# Exploring a nanobody interface with a Burkholderia TPR protein

Our target is a TPR repeat-containing protein from Burkholderia, possibly one domain of it: MKLDPANRLALEATGIAAIRRNRPDAAVGIFEGMNRAYPDDAHVIANLAVAYRRTGRIDDAMQLYRRVKTLNPPLAQWLYDEELEGVATP

Our starting nanobody, numbered sequentially along the chain, is: QLQLVESGGGLVQPGGSLRLSCEASGFTISRSNMYWYRQAPGKQRELVAFINSEGYTRYADSVKGRFTISRDNAKNTVYLQMNSLRPEDTAIYYCVTDRFVGGEIVFYWGKGTPVTVSS

Predicted complex (target, then binder):
């Protein structure tokens, strides 16, 4: 089913809210569905990568991160700075 | 330096309990993904339990309901409470974290603590 812009925005907000409420497994479900509907949308892919990492699915997250680097390099850099660097570096 | 030091392993009878500890240094576990993996003799390493920085947990099906991962951020320590132990739980248990290094997510492994479940 093709989603109109309002439905896309609502699903995105729901998925982001699931991440913020520490329900990353729910976010995976939402963003996997969005990824099927919008397969080259770098923001959808980025949000799914965040959800995968937060569930410990690191290989899956890394594959999507690399796709974001190809589709939208500034967004990929933002992911490194905000979501993937939650751990202190040496 | 980043270090993960596991302790609490040993010999226990089936049905018994153990609590493993993993003390971290060189980074803050409160902002980190933390994992317990195990490797039985002749088998590949497998994920046992996961906890993210916000407290979401996930478990292998084989340990669900018997094992509990937790953290004490003040002590920078992660725990694995293992109840109703079975001979199949015999393995070396590793504490693990992930870090972003050079554009890749890289796992860091502790040295492991052996657990033997045998009569």
């Amino acid at each position: 089913m093709k989603l109109d812009p309002a439905n896309r925005l609502a699903l995105e907000a729901t998925g982001i809210a699931a991440i913020r409420r520490n329900r990353p497994d729910a976010a995976v479900g939402i963003f996997e569905g969005m990824n099927r509907a919008y397969p080259d949308d770098a923001h959808v892919i980025a949000n799914l990568a965040v959800a995968y990492r937060r569930t410990g699915r690191i290989d899956d997250a890394m594959q999507l991160y690399r796709r974001v680097k190809t589709l939208n390099p500034p967004l990929a850099q933002w992911l490194y700075d905000e979501e993937l660097e939650g751990v202190a570096t040496p | 330096q980043l270090q993960l030091v596991e302790s609490g392993g040993g010999l226990v009878q089936p049905g018994g309990s153990l609590r493993l500890s993993c003390e971290a240094s060189g980074f803050t576990i409160s902002r980190s993904n933390m994992y317990w993996y195990r490797q039985a003799p002749g088998k590949q390493r497998e994920l046992v339990a996961f906890i993210n920085s916000e407290g979401y947990t996930r478990y292998a099906d084989s340990v669900k309901g018997r094992f509990t991962i937790s953290r004490d951020n003040a002590k920078n320590t992660v725990y694995l409470q293992m109840n109703s132990l079975r001979p199949e739980d015999t393995a070396i248990y590793y504490c693990v974290t992930d870090r972003f290094v050079g554009g890749e997510i890289v796992f860091y492994w502790g040295k492991g603590t052996p657990v033997t479940v045998s009569s």

Every structure and binding effect here is inferred by computation, and none is measured.

## Candidate 1: R31Y + Y56P + F100Y

We begin with the nanobody mutations R31Y + Y56P + F100Y, and predicted binding is far weaker. In the starting design, binder Y56 rests on target P24, D25 and T55, binder F100 meets target Y65, Y80 and L84, and binder R31 only grazes the surface. Proline removes an aromatic ring and constrains the backbone, which could hurt, but the candidate has no reliable bound structure to check. The starting design remains the current lead.

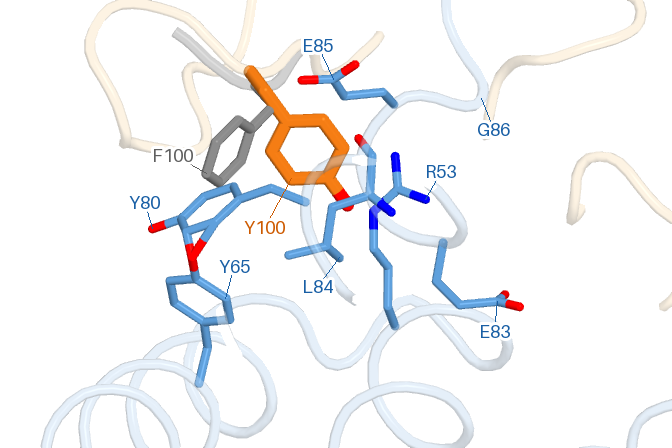
F100Y overlaid on the earlier pose, with the old side chain gray, the new one orange and target residues, including Y65, Y80 and L84, blue. Only one of the repeated predictions is pictured each time, with dashes for its possible hydrogen bonds; the discussion ignores those that don't recur across predictions.

## Candidate 2: R31K + Y35W + F50H

With R31K + Y35W + F50H, computed binding goes down sharply. Binder Y35 and F50 originally converge on target G56, whose lack of a side chain lets rings approach closely. A bulkier tryptophan or a more polar histidine may spoil that fit, although the new contacts are uncertain.

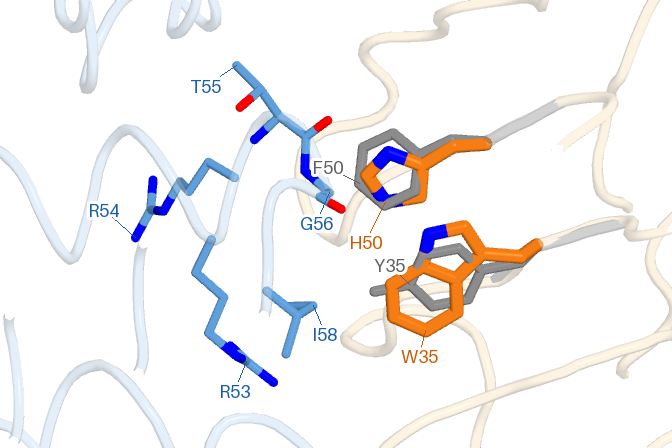
F50H and Y35W overlaid on the earlier pose, near target R54, T55, G56 and I58.

## Candidate 3: N33H + I105L

Next comes N33H + I105L, and predicted binding is stronger. In CDR1, binder N33 hydrogen-bonds to the backbone of target R53, whereas histidine packs against that residue. In CDR3, binder L105 keeps isoleucine's contacts with target I58 and M62 and adds target Y65.

Elsewhere, binder N52 gains a hydrogen bond to target N22, while binder E104 loses its salt bridge to target R66. Better packing may outweigh that loss, though we cannot credit either mutation alone. We carry both forward in the current lead.

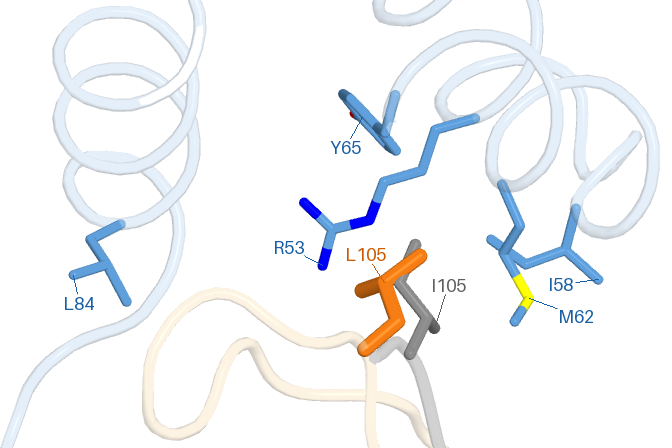
I105L beside target I58, M62 and Y65.

## Candidate 4: N52D + L105W

N52D + L105W makes predicted binding much weaker. In the current lead, binder N52 hydrogen-bonds to target N22 and the backbone of target R54, and binder L105 sits against target I58, M62 and Y65. Aspartate lacks asparagine's hydrogen-bond donor, and tryptophan may crowd the hydrophobic patch. No dependable pose emerges to distinguish these explanations.

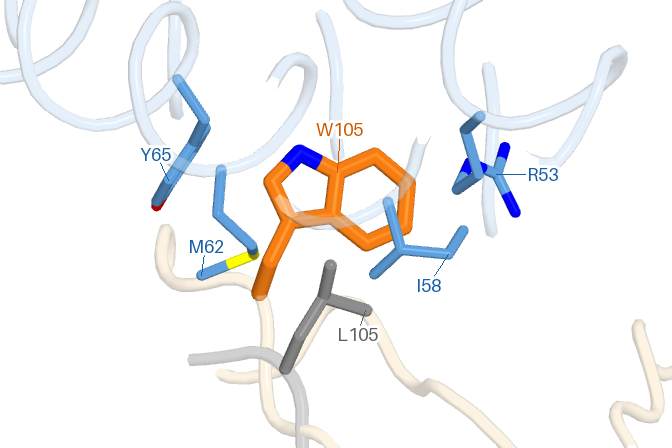
L105W with target R53, I58, M62 and Y65.

## Candidate 5: Y56Q + G102Y

For Y56Q + G102Y, computed binding goes far down, and the complex cannot be modelled with confidence. Glutamine removes the binder ring that covers target P24, D25 and T55. Binder G102 only brushes target Y80, but glycine permits unusual backbone angles, so replacing it might reshape CDR3.

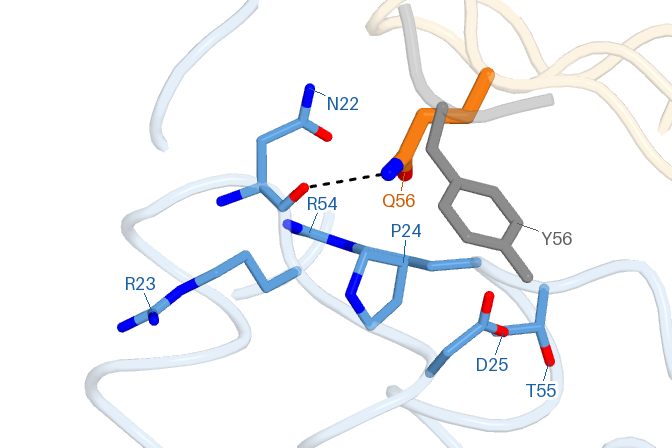
Y56Q near target P24, D25 and T55.

## Candidate 6: H33Q + R58Q

Now take H33Q + R58Q: predicted binding is far weaker. Binder Q33 still lies against target R53 and even adds a hydrogen bond to its backbone. Binder Q58 removes a like-charge pairing with target R57, but gives up the packing there and only skims target T55.

That sounds like a reasonable trade, yet binder F100 also loses contact with target R53, and binder L105 with target I58. The lost packing may outweigh the polar gains.

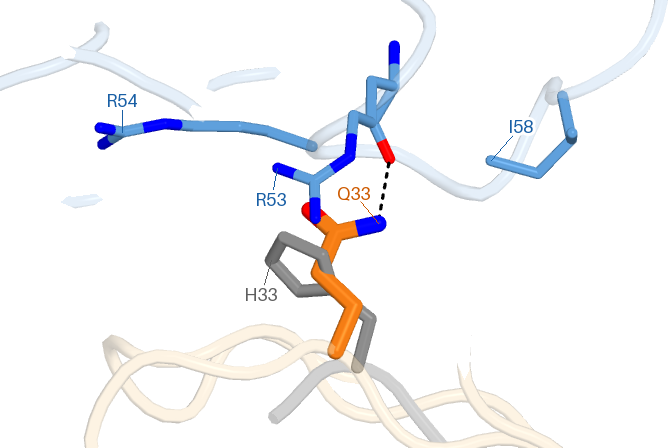
H33Q beside target R53, R54 and I58.

## Candidate 7: H33D + E54D

H33D + E54D sends computed binding steeply down. Binder H33 had rested on target R53, and binder E54 had touched target N22 and hydrogen-bonded to it through its own backbone. An acid near arginine looks attractive, but both replacements are smaller and may sacrifice packing. Their placement is unresolved.

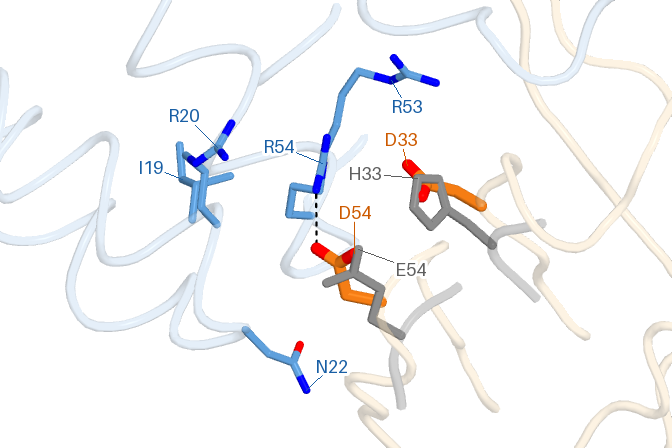
E54D and H33D with target N22, R53 and R54.

## Candidate 8: R31N + F100E

With R31N + F100E, predicted binding is much weaker, and no trustworthy pose results. In the current lead, binder R31 touches target A88, while binder F100 nestles among target R53, Y65, Y80 and E83. Glutamate would replace a broad nonpolar ring with a negative charge near target E83, a plausible double penalty.

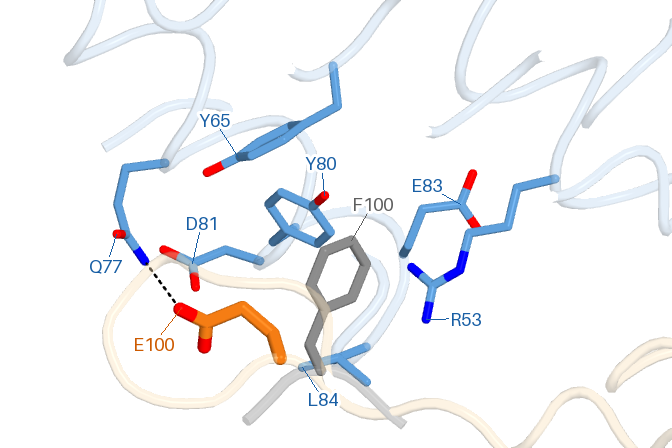
F100E among target R53, Y65, Y80 and E83.

## Candidate 9: F50W + F100W + L105Y

F50W + F100W + L105Y enlarges three side chains, and computed binding goes down heavily. Binder F50 already fits against target R54, T55 and G56, while binder F100 and L105 both touch target Y65. There may be too little room for all this bulk, though we have no convincing structure that shows a clash.

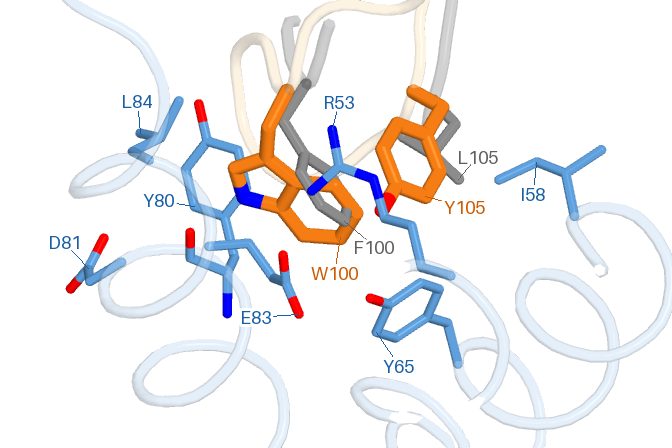
F100W and L105Y overlaid on the earlier pose, near target I58, Y65 and Y80.

## Candidate 10: S32K + Y56V

After S32K + Y56V, predicted binding is far weaker. Binder position 32 makes no consistent target contact as either serine or lysine. Binder V56 still touches target P24 but no longer reaches target D25 or T55, and binder N52 loses its hydrogen bond to target N22. This suggests that valine is too short to stand in for tyrosine, although the lysine could act indirectly.

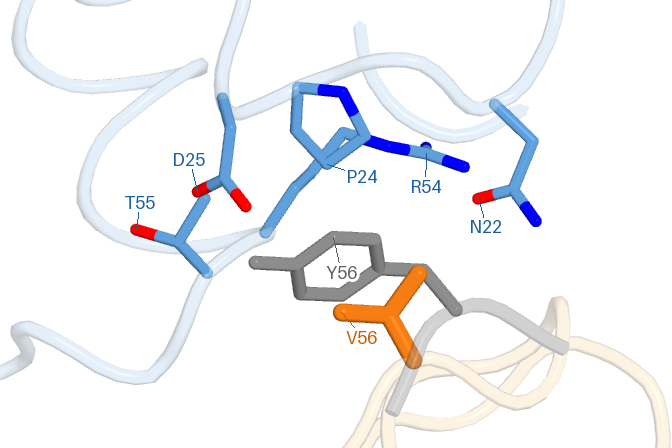
Y56V with target N22, P24, D25 and T55.

## Candidate 11: N52D + R58D + D98E

With N52D + R58D + D98E, computed binding goes a long way down, leaving the bound arrangement uncertain. Binder D58 could in principle attract target R57. However, N52D endangers the hydrogen bonds to target N22 and R54, and D98E lengthens the side chain that forms a salt bridge with target R53. Matching charges may not compensate for disturbed geometry.

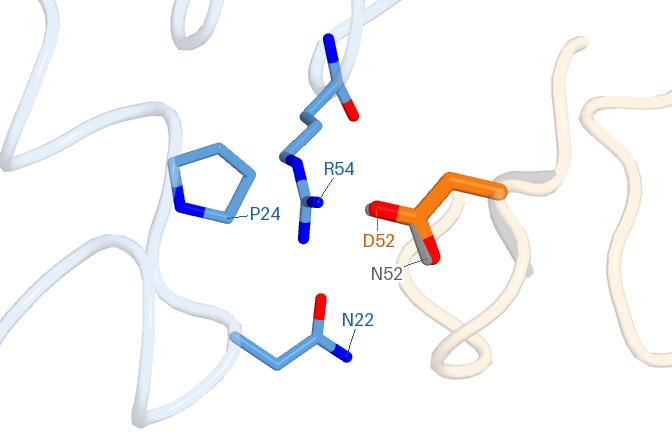
N52D overlaid on the earlier pose, beside target N22, P24 and R54.

## Candidate 12: R31N + F100E + G103D

R31N + F100E + G103D gives much weaker predicted binding than the current lead. This is candidate 8 plus an aspartate where binder G103 lightly touches target K69 and Y80. Any attraction to that lysine fails to restore a credible pose, perhaps because the ring of binder F100 is still missing.

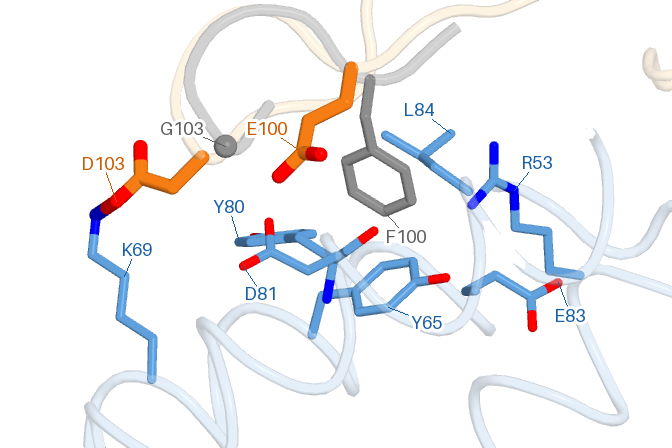
F100E and G103D near target Y65, K69, Y80 and E83.

## Candidate 13: Y35S + F100Y

For Y35S + F100Y, computed binding goes down sharply. Serine removes the binder ring lying on target G56, while F100Y adds a hydroxyl to the ring among target R53, Y65, Y80 and E83. A gap at one site or an awkward polar group at the other could be responsible, but the new contacts cannot be assigned.

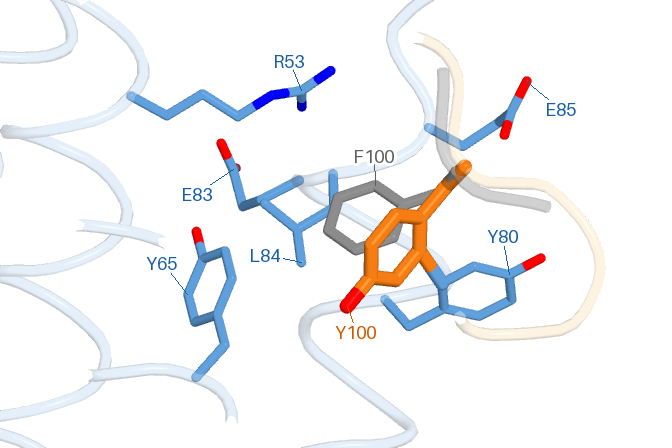
F100Y among target R53, Y65, Y80 and L84.

## Candidate 14: R58D + F100H + F107Y

R58D + F100H + F107Y leaves predicted binding far weaker, with no settled pose. Besides reversing a charge next to target R57, it makes two binder rings more polar: F100, beside target Y65 and Y80, and F107, on target I58 and M62. Shielding these polar groups from water may cost more than it returns.

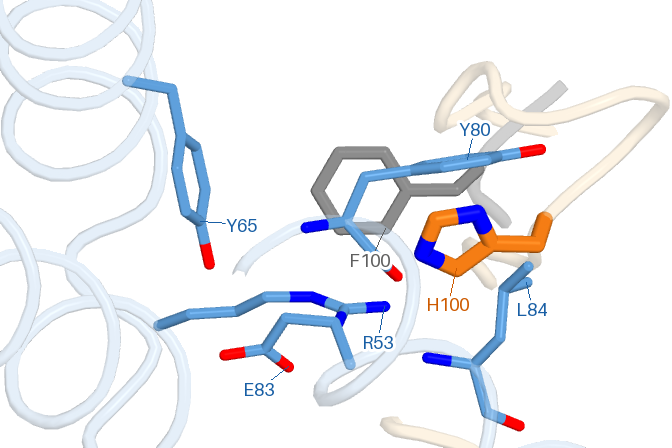
F100H overlaid on the earlier pose, with target Y65, Y80 and E83.

## Candidate 15: H33N + L105I + F107L

With H33N + L105I + F107L, computed binding goes up. Binder N33 now only grazes target R53, and binder I105 contacts target I58, A61, M62 and Y65. Binder L107 keeps target I58 but lets go of target M62, while binder D98 gains contact with target I58.

Notice that the first two mutations undo candidate 3, leaving the starting sequence with only F107L. That points to leucine as the useful change, perhaps because a smaller nonpolar side chain lets CDR3 settle around target I58. This candidate becomes the current lead.

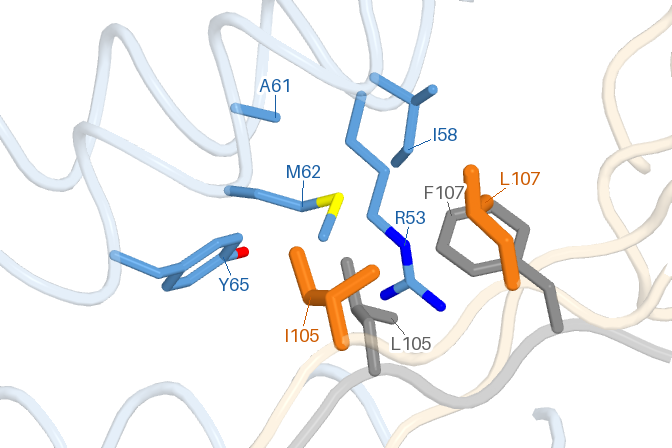
L105I and F107L beside target I58, A61, M62 and Y65.

## Candidate 16: D98W + F100E

D98W + F100E makes predicted binding much weaker. Tryptophan cannot keep the salt bridge from binder D98 to target R53, and glutamate removes the binder ring contacting target R53, Y65, Y80, E83 and L84. Both losses plausibly matter, though the candidate cannot be placed reliably on the target.

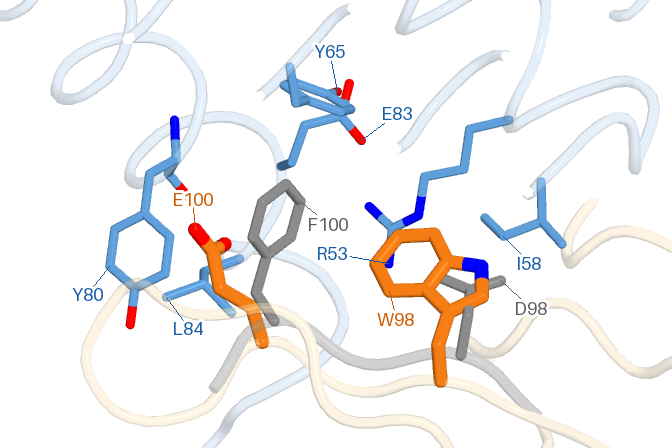
F100E and D98W overlaid on the earlier pose, near target R53, I58, Y65 and Y80.

## Candidate 17: F100Y + I105F

For F100Y + I105F, computed binding goes down, though less drastically than for the previous candidate. Binder Y100 keeps target Y80 and L84 and gains a backbone-to-backbone hydrogen bond with target V87, but leaves target R53, Y65 and E83. Binder F105 trades target I58 and A61 for target R53 and L84. The larger side chains seem to shift CDR3 into a less favorable fit, and the current lead stays.

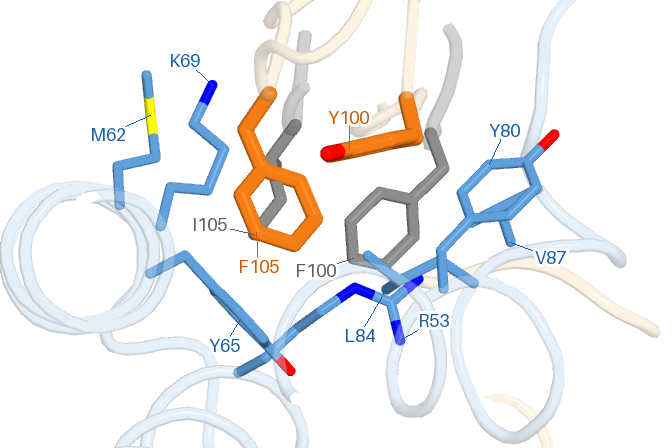
F100Y and I105F with target M62, Y65, Y80, L84 and V87.

## Candidate 18: N33H + I105L

N33H + I105L returns, now alongside binder L107, and predicted binding is stronger. Where asparagine hardly reached target R53, binder H33 packs against target R53 and R54. Binder L105 keeps target I58, A61 and M62, exchanging target Y65 for target R53. Binder D98 also gains packing on target R53, and the backbone of binder G103 hydrogen-bonds to target K69. Enclosing that arginine more fully may explain the gain, and we keep both mutations.

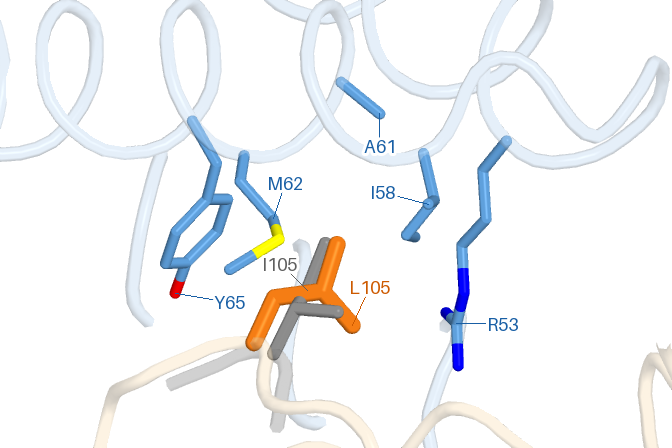
I105L among target R53, I58, A61, M62 and Y65.

## The resulting design: N33H + I105L + F107L

Candidate 18 is the best overall, with far stronger predicted binding than the start. Its sequence is: QLQLVESGGGLVQPGGSLRLSCEASGFTISRSHMYWYRQAPGKQRELVAFINSEGYTRYADSVKGRFTISRDNAKNTVYLQMNSLRPEDTAIYYCVTDRFVGGELVLYWGKGTPVTVSS

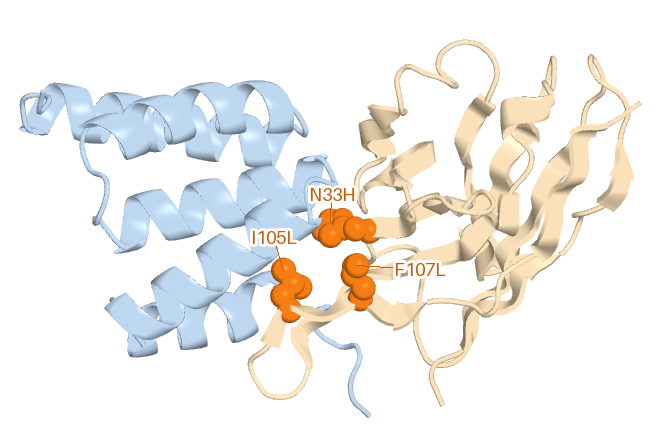
The whole complex, with the target pale blue, the binder pale orange and the N33H, I105L and F107L side chains as orange spheres.

So what does this target want? The predictions favor surrounding target R53 with both charge and packing. Binder D98 supplies the salt bridge, while binder H33, F100 and L105 close around it. The evidence supports H33 and L105 as a pair, since neither is tested alone.

On the target's helices, the predictions favor nonpolar side chains of the appropriate size: phenylalanine at binder position 100 against target Y65, Y80 and L84, and leucines at binder positions 105 and 107 around target I58.

Alongside, they favor keeping aromatic binder Y35 and F50 over target G56, and binder Y56 across target P24, D25 and T55. Polar contacts complete the modelled interface. The amide of binder N52 bonds to target N22 and R54, the backbone of binder E54 to target N22, and binder R58 to the backbone of target T55. Binder G103 and E104 engage target K69 through a backbone hydrogen bond and a salt bridge, respectively.

The predictions argue against polar or charged replacements at binder position 100, aromatic bulk at 105, aspartate at 52 and losing the ring at 56. These warnings all come from combined mutations, so individual blame is uncertain. Overall, they favor preserving the polar anchors and refining the packing through modest changes of shape.